Researcher: The target is a bacterial DUF2283 domain-containing protein: MKSVLLGVRGLDFPGGDGRRVEGTQLFLAYPSEGVIGQESCKVFVQPNSCPSNIQDYIGAEIDVAYNNKGKVIGIEL

The starting minibinder is: NNSKRKRTEIIYIRIMLFAAKRKLRKIENNKKLIREFRRLFRRFKRLLKGGATVAQLRRLRRLLRRFFRRVIRAKSQ

Structure prediction before any mutation:
Amino acid sequence: MKSVLLGVRGLDFPGGDGRRVEGTQLFLAYPSEGVIGQESCKVFVQPNSCPSNIQDYIGAEIDVAYNNKGKVIGIEL
Amino acid sequence: NNSKRKRTEIIYIRIMLFAAKRKLRKIENNKKLIREFRRLFRRFKRLLKGGATVAQLRRLRRLLRRFFRRVIRAKSQ
Repeated sequence: MKSVLLGVRGLDFPGGDGRRVEGTQLFLAYPSEGVIGQESCKVFVQPNSCPSNIQDYIGAEIDVAYNNKGKVIGIEL
Repeated sequence: NNSKRKRTEIIYIRIMLFAAKRKLRKIENNKKLIREFRRLFRRFKRLLKGGATVAQLRRLRRLLRRFFRRVIRAKSQ
């Protein structure tokens, strides 16, 4: 799914089960049916699925792949 | 609605143009990239003035994505 990357936030905290939650939060904008302007969302990307240079692409269009549960499974710059 | 679809694409392109301009200002003295940015910006303004189609706006979006990659590559040198 094509989106403009608006922002990036690193996350690192203990989860509810005591395991650490590590990854990257992406803030995205994209055209959506019924929305005047852009729809936006934030998504969580696990470390092994996030390009190390993702912050260079703030303001760029990227492709985000989702599985049927809505989880991010890939990013193409 | 075609009118709303065009408005949505226009705003999306404005986000990308604004971000590309900011990145270009960090790449000092690159006349070729600045010239290309100005051409893309003028093309956008002409499309707005002449009643662009969704297809024309989407083509400009693809050109901007390619241009953005070139700006990022130039910055990393």

Modeller: All structures and binding outcomes here are computed predictions, not assay results.

Researcher: The first step puts glutamine in place of the binder's Lys4. Is that better, worse or a tie?

Modeller: A predicted tie, so the starting design stays. With either residue at this helix 1 position, the binder cannot be placed reliably on the target, leaving no contacts to compare.

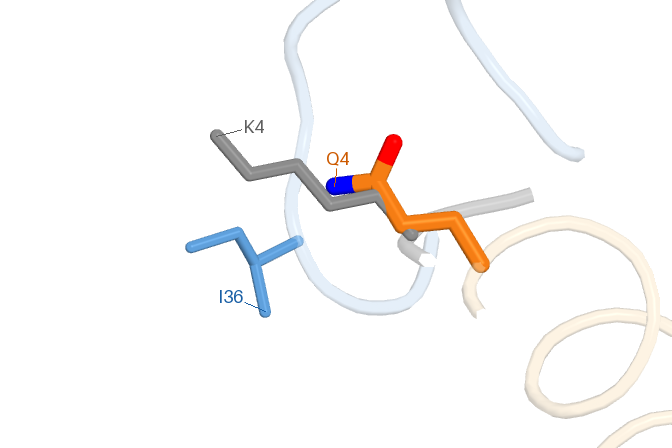
Glutamine (orange) in place of binder Lys4 (gray), with target Ile36 in blue. Only one of the repeated predictions is pictured each time, with dashes for its possible hydrogen bonds; the discussion ignores those that don't recur across predictions.

Researcher: Is histidine in place of Ile15, also in helix 1, an upgrade?

Modeller: Yes, a predicted upgrade, and it becomes the best design so far. A credible binding arrangement emerges, with His15 resting against target Val4 and hydrogen bonding to target Gln38. Its ring offers polar atoms that isoleucine lacks, which may help orient the helix.

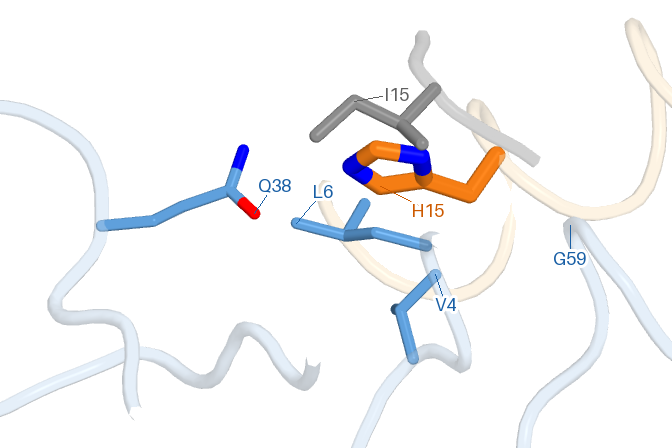
Histidine in place of Ile15, with target Val4, Leu6, Gln38 and Gly59.

Researcher: What's the likely effect of tyrosine in place of Arg69, in helix 3?

Modeller: Likely a large loss in binding, so Arg69 stays. Arginine hydrogen bonds to the backbone of target Leu77, while with tyrosine the binder's placement becomes uncertain. A rigid ring probably cannot reproduce that flexible reach.

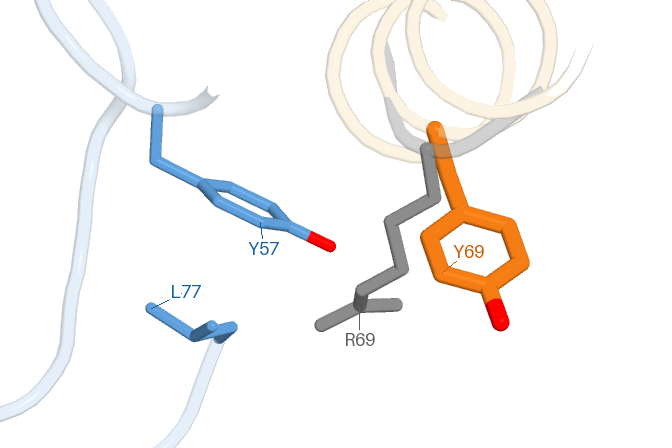
Tyrosine in place of Arg69, with target Tyr57 and Leu77.

Researcher: With tryptophan in place of Tyr12, in helix 1, does binding drop?

Modeller: No, predicted binding holds steady, and Tyr12 stays. Both rings cover target Lys2, Ser3, Val4, Pro31 and Glu61, and a hydrogen bond to the Lys2 backbone gives way to one with Glu61. Elsewhere, binder His15 loses its bond to target Gln38, and binder Met16 leaves target Ala60.

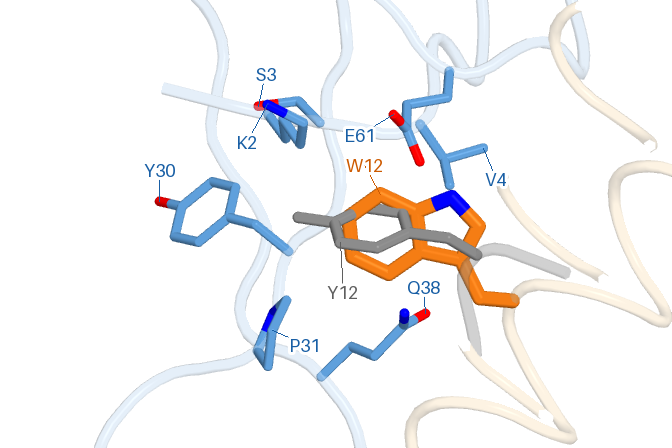
Tryptophan in place of Tyr12, with target Lys2, Ser3, Val4, Pro31 and Glu61.

Researcher: Would a design with threonine in place of Tyr12 bind less well?

Modeller: No, it is expected to bind about as well, and it is not adopted. Of tyrosine's contacts, threonine keeps only the packing against target Val4. The contacts don't explain why losing so much costs so little.

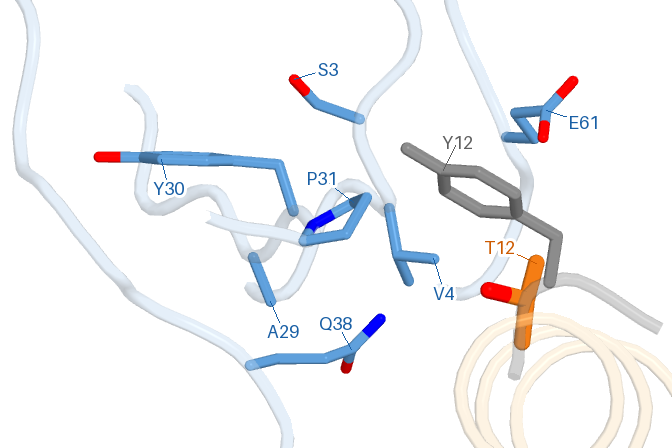
Threonine in place of Tyr12, with target Ser3, Val4, Pro31 and Glu61.

Researcher: How does glutamate in place of Tyr12 affect the bound state?

Modeller: The modelled bound state is strongly destabilised, so tyrosine remains. Its broad contact gives way to no dependable arrangement at all. Since tryptophan and threonine are tolerated, the trouble may be a negative charge near the target's Glu61 and nonpolar Val4.

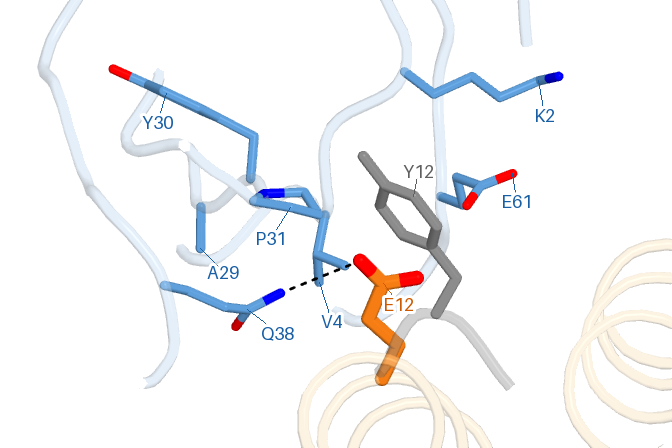
Glutamate in place of Tyr12, with target Lys2, Val4, Pro31 and Glu61.

Researcher: Is valine in place of Ile72, in helix 3, an upgrade?

Modeller: Yes, a large predicted upgrade, and it is carried forward. Both side chains sit against target Asp56 and Tyr57, but binder Phe68 now reaches Tyr57 too. Being one carbon smaller, valine may let the two aromatic rings settle together.

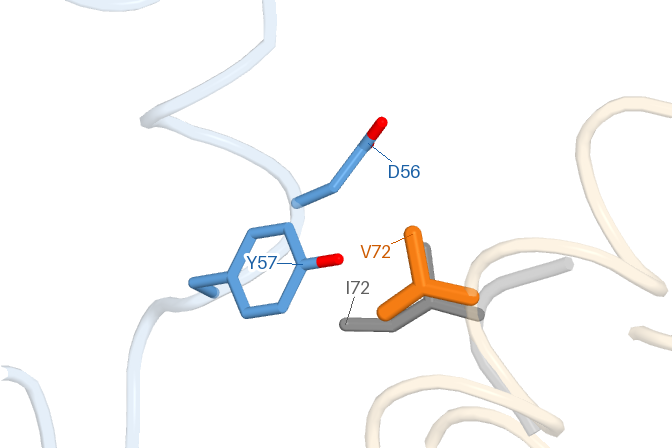
Valine in place of Ile72, with target Asp56 and Tyr57.

Researcher: What's the likely effect of histidine in place of Phe68, a helical turn away?

Modeller: Likely a large loss in binding, so Phe68 stays. Phenylalanine lies against target Tyr57 and Ala60, whereas the histidine variant has no clear docking position. That patch seems to need a larger, less polar ring than histidine's.

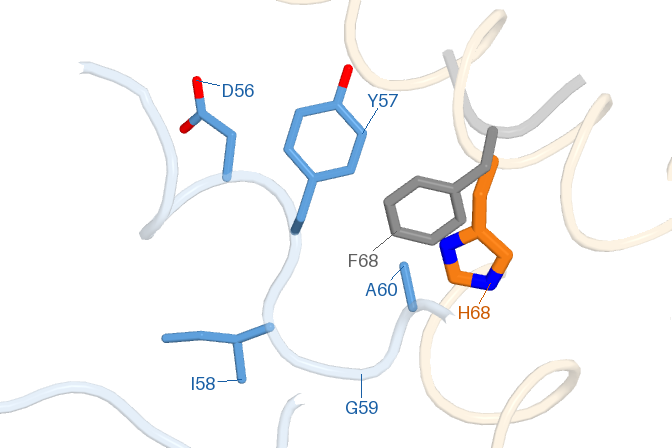
Histidine in place of Phe68, with target Asp56, Tyr57 and Ala60.

Researcher: With tyrosine in place of Arg61, also in helix 3, does binding drop?

Modeller: Yes, predicted binding drops sharply, and the mutation is discarded. Arg61 touches target Lys2 despite their like charges and forms a salt bridge with target Glu61. With tyrosine the complex is no longer well defined, perhaps because a neutral ring cannot supply that bridge.

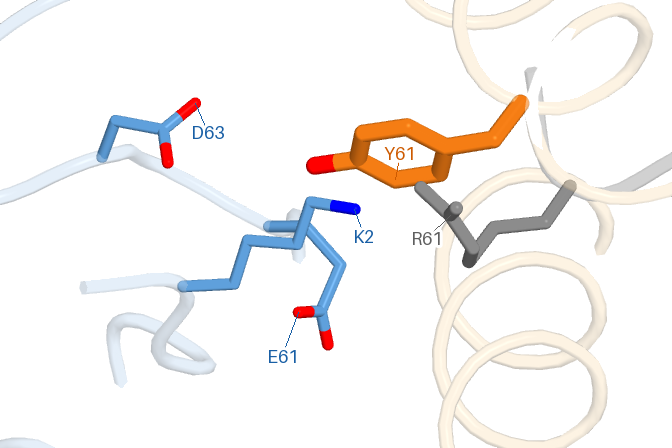
Tyrosine in place of Arg61, with target Lys2, Glu61 and Asp63.

Researcher: Would a design with glutamine in place of Met16, in helix 1, bind less well?

Modeller: No, it is predicted to bind better, and becomes the best design so far. Methionine leans on target Ala60 and Glu61. Glutamine keeps the Ala60 contact and hydrogen bonds to the Glu61 backbone, suggesting that an amide suits this strand. Binder Ala19 also meets Ala60, and binder Lys23 gains a salt bridge to target Asp56, though binder Arg61 loses its packing.

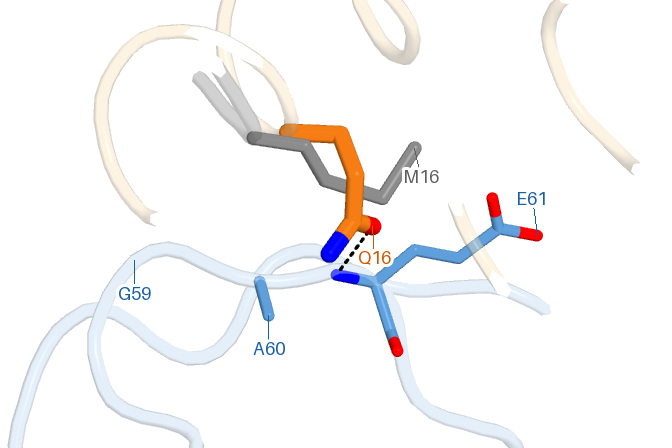
Glutamine in place of Met16, with target Gly59, Ala60 and Glu61.

Researcher: On this updated design, how does threonine in place of Tyr12 affect the bound state?

Modeller: It is predicted to be strongly destabilised, so Tyr12 is retained. Threonine touches target Val4 and Glu61 but gives up Lys2, Ser3 and Pro31. Binder Ile11 also loses Pro31, and binder Ala19 loses target Ala60. The same mutation ties in the earlier step, so its cost apparently depends on the surrounding interface.

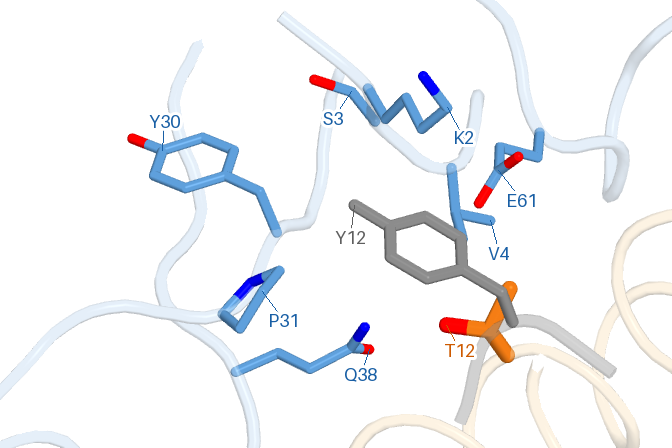
Threonine in place of Tyr12, with target Lys2, Ser3, Val4, Pro31 and Glu61.

Researcher: Is tryptophan in place of the neighbouring Ile11 an upgrade?

Modeller: Yes, a predicted upgrade, and it is kept. Isoleucine reaches target Pro31 and Gln38, and tryptophan extends that footprint to Val4, Ala29 and Tyr30. The broad ring's packing probably outweighs two losses: binder His15's hydrogen bond to target Gln38 and binder Arg65's salt bridge to target Asp63.

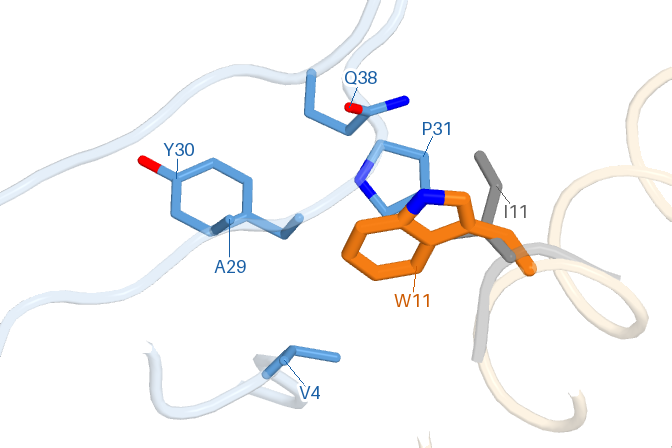
Tryptophan in place of Ile11, with target Val4, Ala29, Tyr30, Pro31 and Gln38.

Researcher: Is histidine in place of Arg61 better, worse or a tie?

Modeller: Worse in the predictions, so Arg61 stays. Histidine touches and hydrogen bonds to target Glu61, but the salt bridge is gone, and binder Ala19 loses target Gly59. Taken with the tyrosine result, this suggests that positive charge matters here, as histidine is mostly neutral.

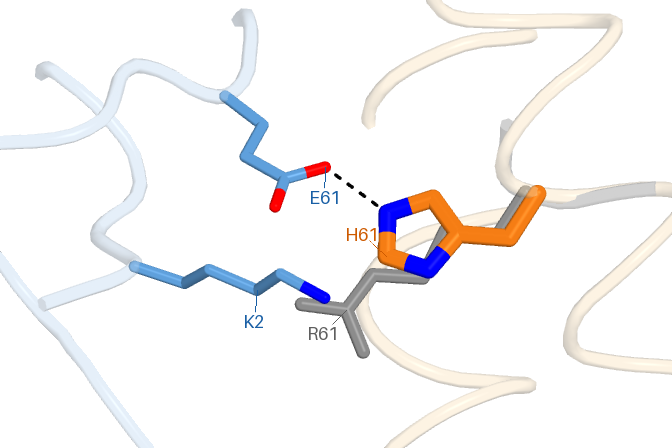
Histidine in place of Arg61, with target Lys2 and Glu61.

Researcher: Is glutamate in place of Thr8, in helix 1, an upgrade?

Modeller: No, it is a predicted sideways move, and Thr8 remains. Either side chain rests on target Pro31, and the added charge finds no partner.

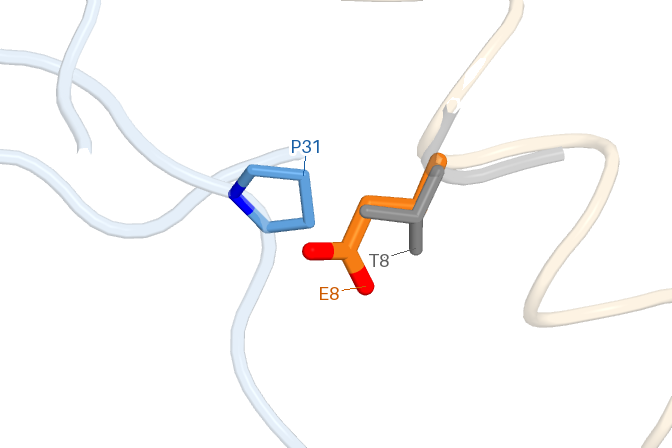
Glutamate in place of Thr8, with target Pro31.

Researcher: What's the likely effect of asparagine in place of Trp11?

Modeller: Likely a large loss in binding, so Trp11 stays. Asparagine only grazes target Gln38 and abandons Val4, Ala29, Tyr30 and Pro31. Binder Arg65 regains its bridge to target Asp63, but that apparently cannot replace the packing. Across asparagine, isoleucine and tryptophan, wider coverage goes with better predicted binding.

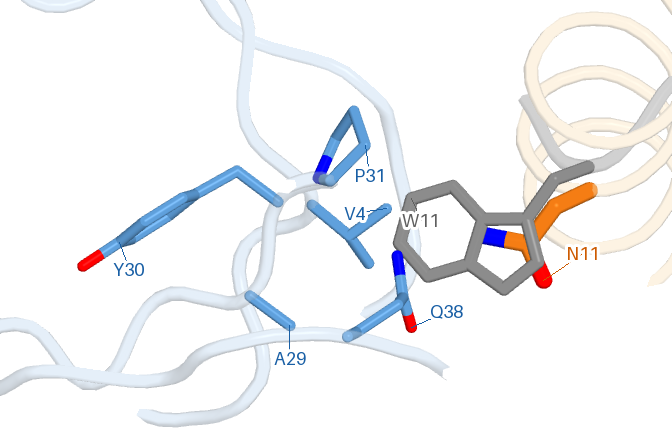
Asparagine in place of Trp11, with target Val4, Ala29, Tyr30, Pro31 and Gln38.

Researcher: With lysine in place of Gln16, does binding drop?

Modeller: Yes, computed binding drops steeply, and Gln16 is kept. Lysine forms a salt bridge with target Glu61 but gives up the backbone hydrogen bond and the contact with target Ala60. Binder Arg65 meanwhile loses its own packing and bridge with Glu61, so lysine may be competing for a partner already in use.

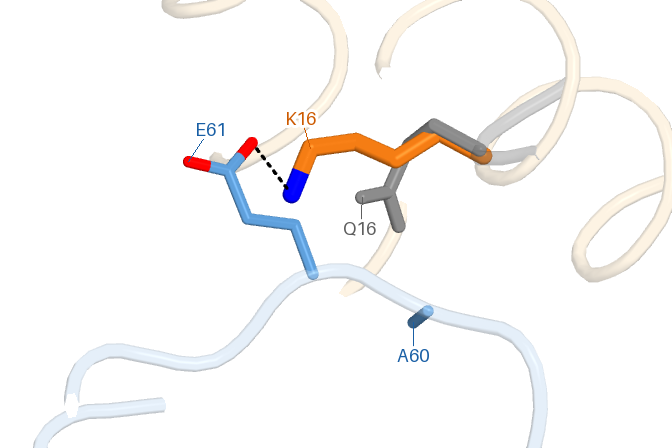
Lysine in place of Gln16, with target Ala60 and Glu61.

Researcher: Which design is best overall?

Modeller: The one with tryptophan in place of Ile11, histidine in place of Ile15, glutamine in place of Met16 and valine in place of Ile72. It is predicted to bind far better than the start, with a confidently modelled interface.

Its sequence is: NNSKRKRTEIWYIRHQLFAAKRKLRKIENNKKLIREFRRLFRRFKRLLKGGATVAQLRRLRRLLRRFFRRVVRAKSQ

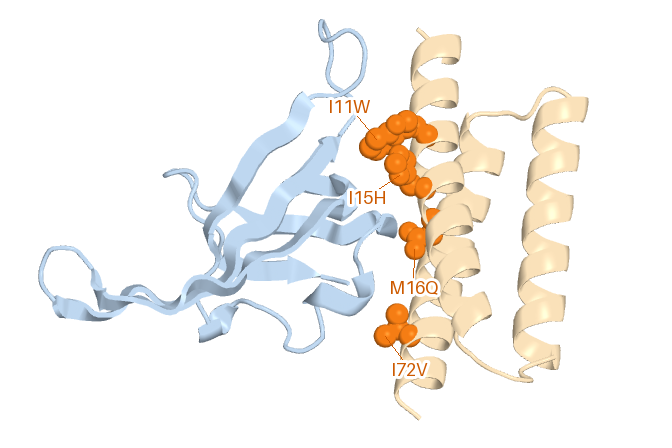
The final complex, with the target pale blue, the binder pale orange and the mutated side chains as orange spheres.

Researcher: What does this target want from a binder?

Modeller: On helix 1, the predictions favor large aromatics at positions 11 and 12, covering the target around Val4 and Pro31. They also favor histidine at 15, against Val4, and a neutral amide at 16 that bonds to the backbone of target Glu61.

On helix 3, they favor phenylalanine at 68 and a compact valine at 72, both against target Tyr57. Arginines at 61 and 65 pair with target Glu61, and another at 69 reaches the backbone of target Leu77. Binder Lys23 and Lys75 pair with target Asp56, although no step tests them or Arg65 directly.

The predictions argue against small polar residues at 11 or 12 in the developed interface, negative charge at 12, lysine at 16, histidine at 68, and trading Arg61 or Arg69 for neutral rings.